Researcher: The target is a DUF1652 domain-containing protein from Pseudomonas: MQTYLQAKRILEDSFAPYGCRCTLEADGSMTVQLLAPNSTDVELTVPKIPRQDWNSLRAVARLALELRQTLDLAILQKDRPASAMHQKAS

The starting binder is a nanobody: QVQLQESGGGLVQPGGSLRLSCAASGFTFSSYMMSWVRQAPGEGREWVSDISNDGDLTFYADSVKGRFTIARDNVKNTLYLLMDSLKSDDTAVYYCARENGGLPRDDDGGYDHWGQGTQVTVSS

Structure prediction before any mutation:
């Protein structure tokens, strides 16, 4: 629980102006949702992130950086009608 | 060809400061997350700091937080590490490393190119 709360705090501080909602699942994995600025609209959902990807400061740092890059790509591709927009969640 | 060239290392007294630079060429620098990683004699590599491709998101190992600052200049294609309040435990070779993407892994995962390193020695 303390490791999750530390990871959650770091992630929630990492995505301004986008909101970040972290959920700890019953199986011990984490789901991260990134929200449009000042909104409840979800831009990106990444489910089932295993504990090893956030169980240390370095792991959380790399996770945050990767999520930031994934979010940037998702936003950029969002106005491409013909592109195959694959499921970003699950 | 991807090239990373570190500079700025040297001998410094405890409490001193240094600024490391890493000149990048052969790739679109502004598209890559970058890291500093250090290796003390006889030790494995230790992650020091990460910076996002645009420079807006930074992370630090607990051992250096509050003393080191990572920065980048995407016009000059240069990565920096400003080191303040240096201690003997900071003695190491400091490497500039490019992340290749993918989800975070244990220590050595995710780096596809390394510089040659620059020696930092903190000694009284």
């Amino acid at each position: 629980m303390q490791t999750y709360l530390q990871a959650k705090r770091i992630l929630e501080d990492s995505f301004a102006p986008y909101g970040c909602r972290c959920t700890l699942e019953a199986d011990g994995s984490m789901t991260v949702q990134l929200l449009a600025p000042n909104s409840t609209d979800v831009e990106l959902t990444v489910p089932k992130i295993p504990r090893q990807d956030w169980n240390s400061l370095r792991a959380v740092a790399r996770l945050a950086l990767e999520l930031r890059q994934t979010l940037d790509l998702a936003i950029l591709q969002k106005d491409r009608p013909a592109s195959a927009m694959h499921q970003k969640a699950s | 060809q991807v090239q990373l060239q570190e500079s700025g290392g040297g001998l410094v007294q405890p409490g001193g400061s240094l600024r490391l630079s890493c000149a990048a060429s052969g790739f679109t620098f502004s598209s890559y997350m970058m890291s500093w990683v250090r290796q003390a004699p006889g030790e494995g590599r230790e992650w020091v700091s990460d910076i996002s491709n645009d420079g807006d998101l930074t992370f630090y190992a607990d051992s250096v937080k509050g003393r080191f600052t990572i920065a980048r200049d995407n016009v000059k294609n240069t990565l920096y590490l400003l080191m303040d309040s240096l201690k003997s435990d900071d003695t190491a070779v400091y490497y500039c490393a490019r992340e290749n993407g993918g989800l975070p892994r244990d220590d050595d995962g995710g780096y596809d190119h390394w510089g040659q390193g620059t020696q930092v020695t903190v000694s009284s």

How does it sit, with residues numbered sequentially along each chain?

Modeller: Every structure and outcome here is computed, not measured. The binder lies mainly along the target's helical stretch from L57 to Q69. Its framework W47 rests on target L57, R58 and A61. Binder M33, D50, L57 and F59 gather around target L65, while binder D54 and D56 form salt bridges with target R68. CDR3 meets target R62 and E66.

Researcher: Assume L57M is introduced in the binder's CDR2. Is binding predicted to drop?

Modeller: No, it's predicted to stay level. Leucine contacts target S14 and L65; methionine also reaches F15, A64 and R68, and binder F59 picks up target S14. The wider contact brings no clear advantage, so the start remains the current lead.

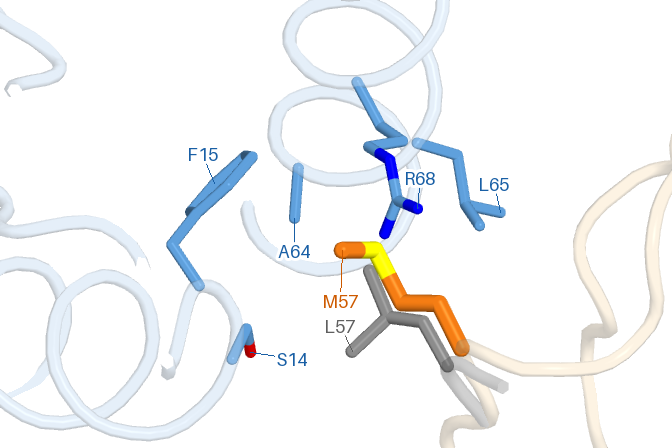
L57M beside target S14, F15, A64, L65 and R68, with the old side chain gray, the new one orange and target residues blue. Here and below, any dashes link polar atoms that lie close in one sampled model; the text follows the consensus of the predictions, so the two can differ.

Researcher: Give me a call on F59L in CDR2: keep, cut, or indifferent?

Modeller: Cut; predicted binding worsens. Phenylalanine covers target I10, A61, A64 and L65. The leucine candidate cannot be placed reliably, but a smaller side chain may cover this hydrophobic patch less well.

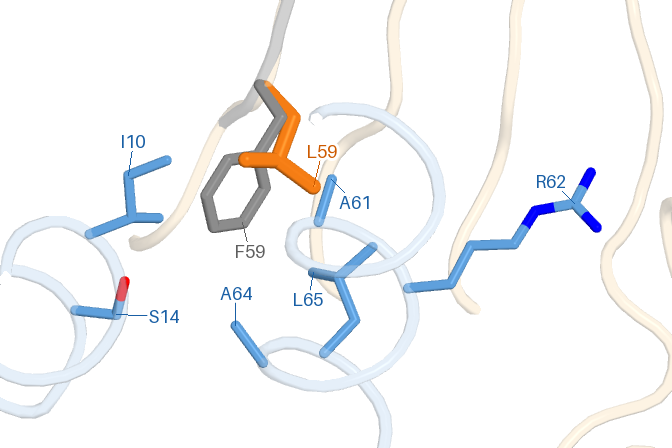
F59L overlaid on the current lead's pose, near target I10, A61, A64 and L65.

Researcher: Is it correct that R105Q, in CDR3, outperforms the current lead?

Modeller: No, it's predicted to underperform. Arginine only grazes target R62, and the glutamine candidate's placement is uncertain, so these contacts don't explain the loss.

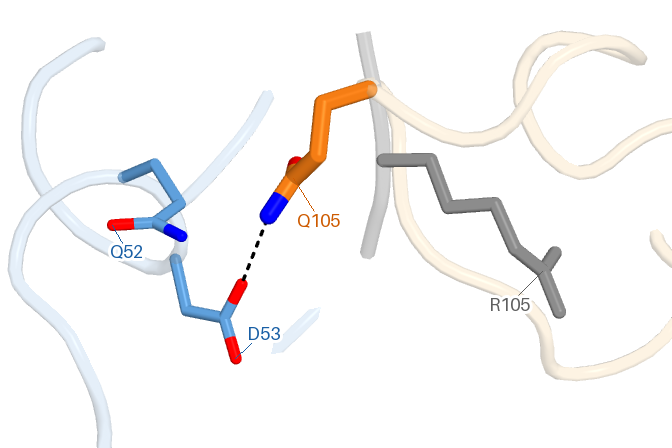
R105Q with target Q52 and D53.

Researcher: Suppose S52Y goes into CDR2. Does predicted binding fall?

Modeller: Yes, it's predicted to fall. Serine lightly touches target L65. No dependable arrangement emerges with tyrosine, whose ring may be too bulky so close to the helix.

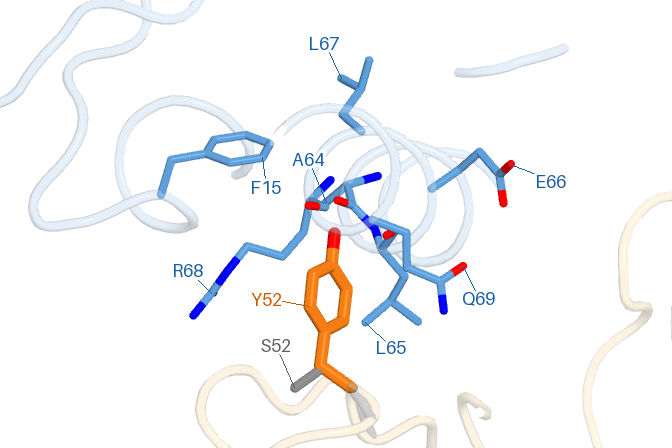
S52Y overlaid on the current lead's pose, near target F15, L65, R68 and Q69.

Researcher: What's your call on S31Y in CDR1?

Modeller: Indifferent; modelled binding is flat, so serine stays. It only skims target Q69. The tyrosine candidate's placement is unsure, though a peripheral position might leave room for a ring without rewarding it.

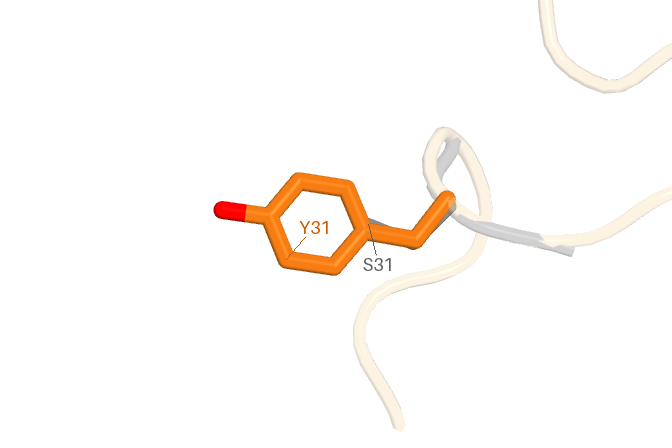
S31Y overlaid on the current lead's pose, with no target residue close enough to draw.

Researcher: Would G110K, in CDR3, beat the current lead?

Modeller: No, it's expected to bind less well. Glycine just brushes target R62, and the lysine candidate has no trustworthy placement. A long, positive side chain near that arginine could cause crowding or repulsion.

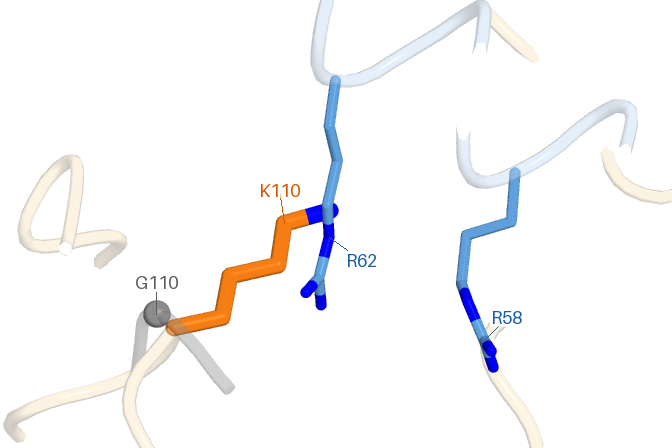
G110K overlaid on the current lead's pose, near target R58 and R62.

Researcher: Assume D54S is made in CDR2. Is binding predicted to drop?

Modeller: No, it's predicted to rise, making this the current lead. Aspartate's salt bridge to target R68 goes, and serine holds no lasting contact. Elsewhere, binder E99 gains a salt bridge to target R58, while binder F59 loses target I10. With binder D56 available to pair with R68, a neighbouring acid may be dispensable.

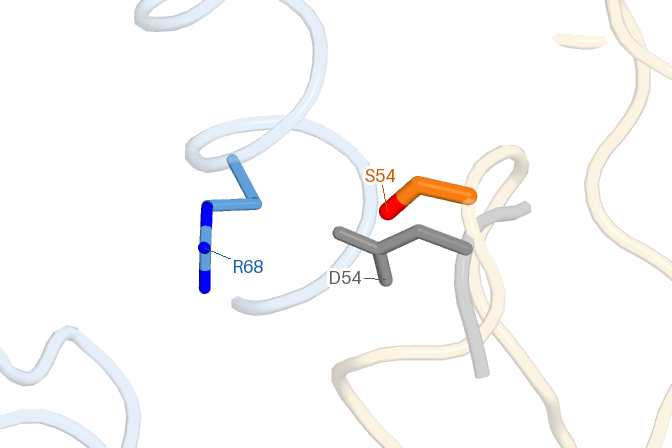
D54S with target R68.

Researcher: Keep, cut, or indifferent on F59V in CDR2?

Modeller: Cut; predicted binding is far worse. The ring lies against target A61, A64 and L65, whereas the valine candidate cannot be positioned with confidence. As with leucine, the likely problem is that hydrophobicity alone cannot replace the ring's reach and broad face.

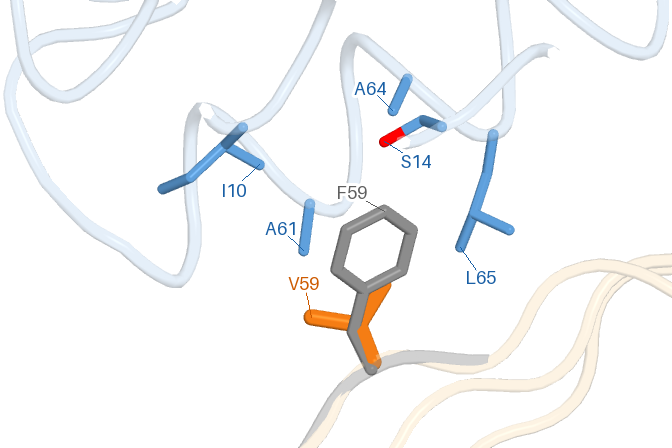
F59V overlaid on the current lead's pose, near target I10, S14, A61, A64 and L65.

Researcher: Is it correct that G102N, in CDR3, outperforms the current lead?

Modeller: Correct, by a large predicted margin, and it takes over. Glycine grazes target E66; asparagine grazes E66 and Q69. More happens around it: binder G101 gains a backbone hydrogen bond to target Q69, binder L103 meets target L67, and binder F59 regains target I10. Asparagine may help by favoring a loop shape that seats its neighbours better.

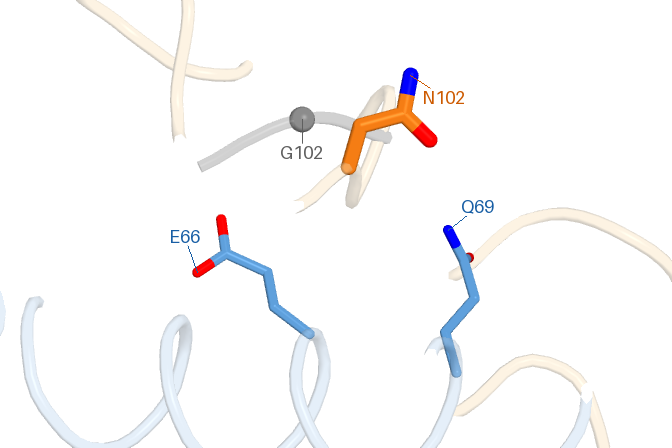
G102N with target E66 and Q69.

Researcher: Suppose this lead's CDR2 receives L57M. Does predicted binding weaken?

Modeller: No, it's predicted to hold steady, so leucine stays. Methionine again extends contact from target S14 and L65 to F15, A64 and R68. Binder M33 gains target E66, but binder E99 loses a salt bridge to target R62, perhaps offsetting the gains.

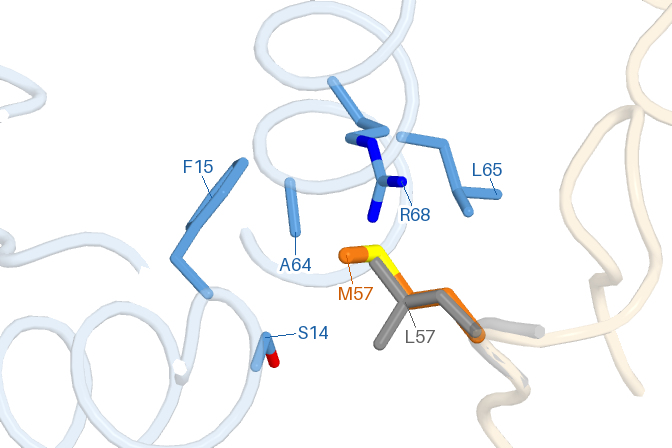
L57M with target S14, F15, A64, L65 and R68.

Researcher: Give me a call on M33P in CDR1 together with D50S in CDR2.

Modeller: Keep both; computed binding improves. Proline retains methionine's contact with target L65. Aspartate forms a salt bridge with target R58 and leans on L65, while serine only skims them. Binder Y111 gains packing against R58. Lost are binder L57's contact with target L65, binder E99's bridge to target R62 and binder G101's bond to target Q69. The contacts don't readily explain the gain, and neither change can be credited alone.

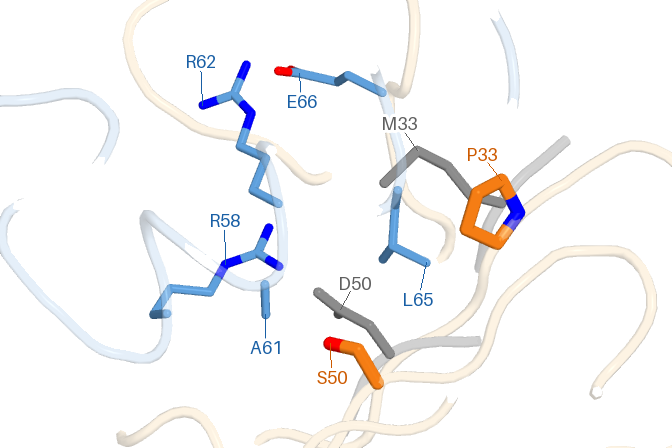
M33P and D50S with target R58, A61, R62, L65 and E66.

Researcher: Does S35D, in CDR1, outperform that lead?

Modeller: No, it's predicted to underperform. Serine lightly touches target R58, but aspartate finds no stable partner. Binder N53 gains a hydrogen bond to target D72, and binder L103 contacts target L67. However, binder D107 loses its salt bridge to target R62, and binder E99 comes near the like-charged target E66. Poorer charge pairing may outweigh the gains.

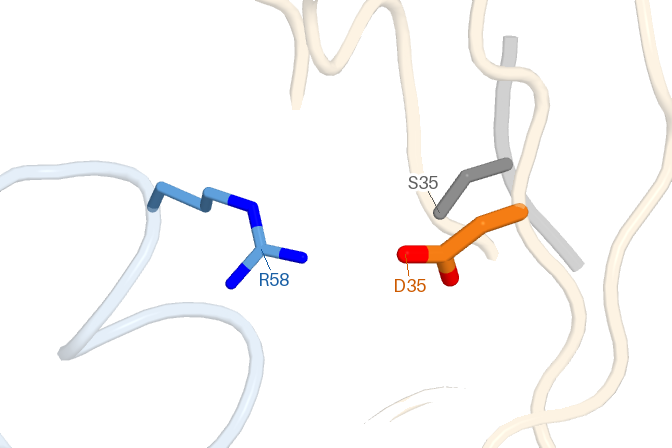
S35D with target R58.

Researcher: Assume L57M is introduced in CDR2 with P33 and S50 present. Is binding predicted to drop?

Modeller: No, it's predicted to rise, and this becomes the current lead. Leucine here contacts only target S14. Methionine reaches S14, F15 and R68, and binder E99 settles against target L65. The longer, flexible side chain may matter more once leucine no longer reaches L65, which would fit its earlier neutral results.

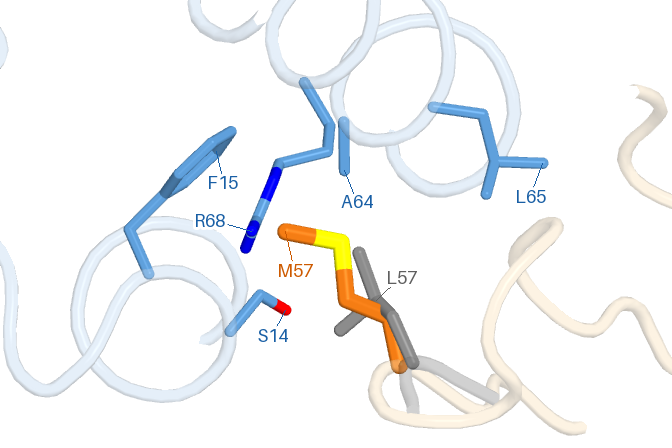
L57M among target S14, F15, A64, L65 and R68.

Researcher: Keep, cut, or indifferent on G109L in CDR3?

Modeller: Indifferent; predicted binding is flat, and glycine stays. Either residue hydrogen-bonds to target R58 through its own backbone, which needs no side chain. Binder D107 loses its bridge to target R62, without an evident net cost.

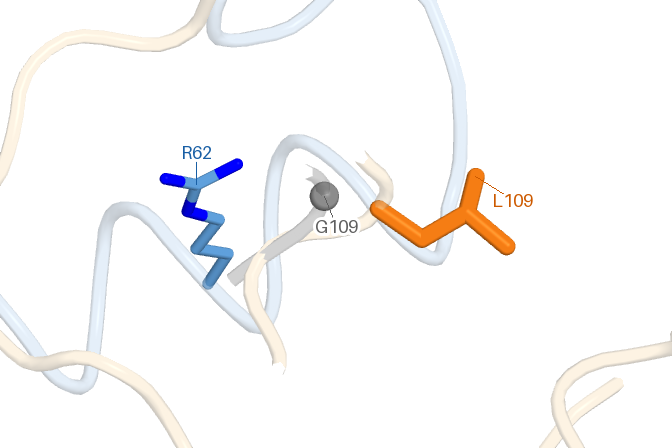
G109L with target R62.

Researcher: Is it correct that D108Q, also in CDR3, beats the current lead?

Modeller: No, predicted performance is on par, so aspartate remains. In this comparison it only brushes target R62, and glutamine makes no persistent contact, so little seems to be at stake.

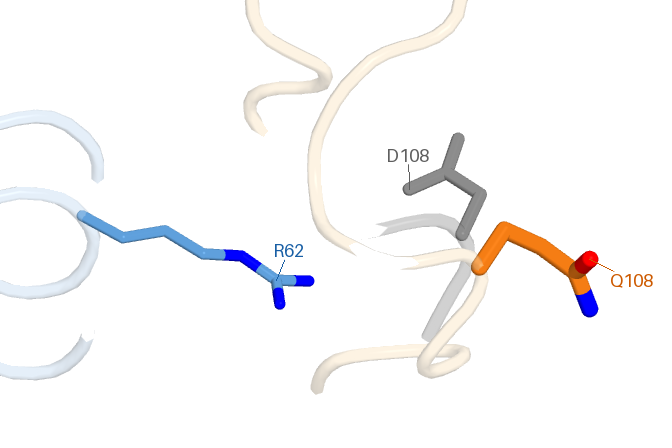
D108Q with target R62.

Researcher: Suppose N53S is made in CDR2. Does predicted binding fall?

Modeller: No, it's predicted to rise, and the change is kept. Asparagine has no consistent partner, whereas serine hydrogen-bonds to target Q69. That glutamine also gains a hydrogen bond from binder S31's backbone and packing from binder P33. The shorter side chain may let Q69 settle between the loops.

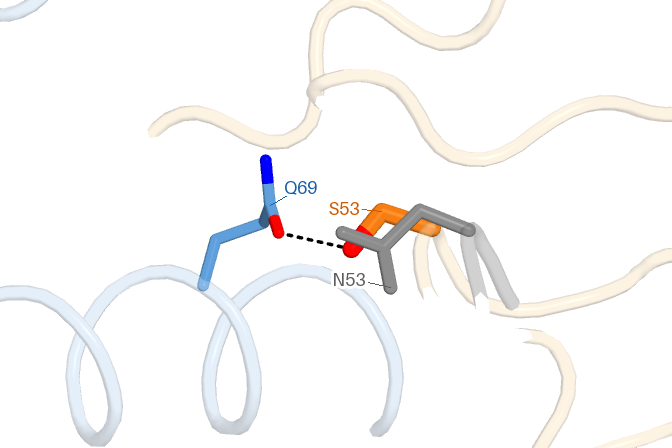
N53S with target Q69.

Researcher: Which design comes out best overall?

Modeller: The one carrying M33P, D50S, N53S, D54S, L57M and G102N. Its interface is confidently modelled, and it is predicted to bind far better than the start: QVQLQESGGGLVQPGGSLRLSCAASGFTFSSYPMSWVRQAPGEGREWVSSISSSGDMTFYADSVKGRFTIARDNVKNTLYLLMDSLKSDDTAVYYCARENGNLPRDDDGGYDHWGQGTQVTVSS

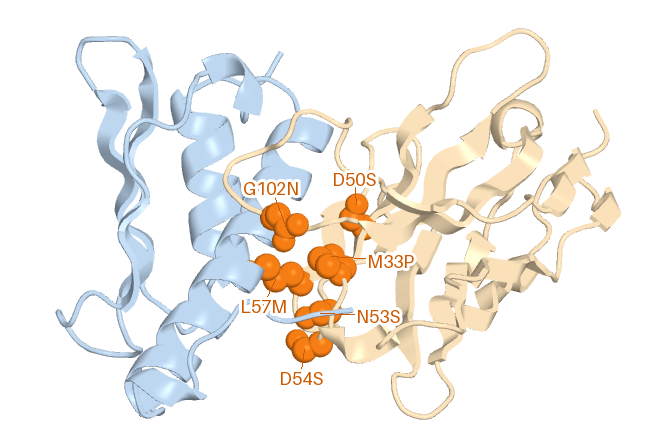
The whole final complex, with the target pale blue, the binder pale orange and side chains that differ from the start as orange spheres.

Researcher: What does this target want from a binder?

Modeller: The predictions favor a hydrophobic centre: aromatic F59 over target I10, A61, A64 and L65, and W47 against target L57, R58 and A61. Binder M57 reaches target F15 and R68, but its advantage appears only once P33 and S50 are present together.

Around that centre, they favor complementary charges. In the final model, binder D56 pairs with target R68, binder E99 with target R58, and binder R105 with target D53 and E66. Binder D108 pairs with target R62 there, though glutamine does about as well. Hydrogen bonds join binder S53 and the S31 backbone to target Q69, and binder Y111 and the G109 backbone to target R58. Serine at binder position 54 and especially asparagine at 102 are preferred despite little direct contact.

In the binder, the predictions argue against shrinking F59 to leucine or valine, replacing R105 with glutamine, or placing tyrosine at 52, lysine at 110 or aspartate at 35.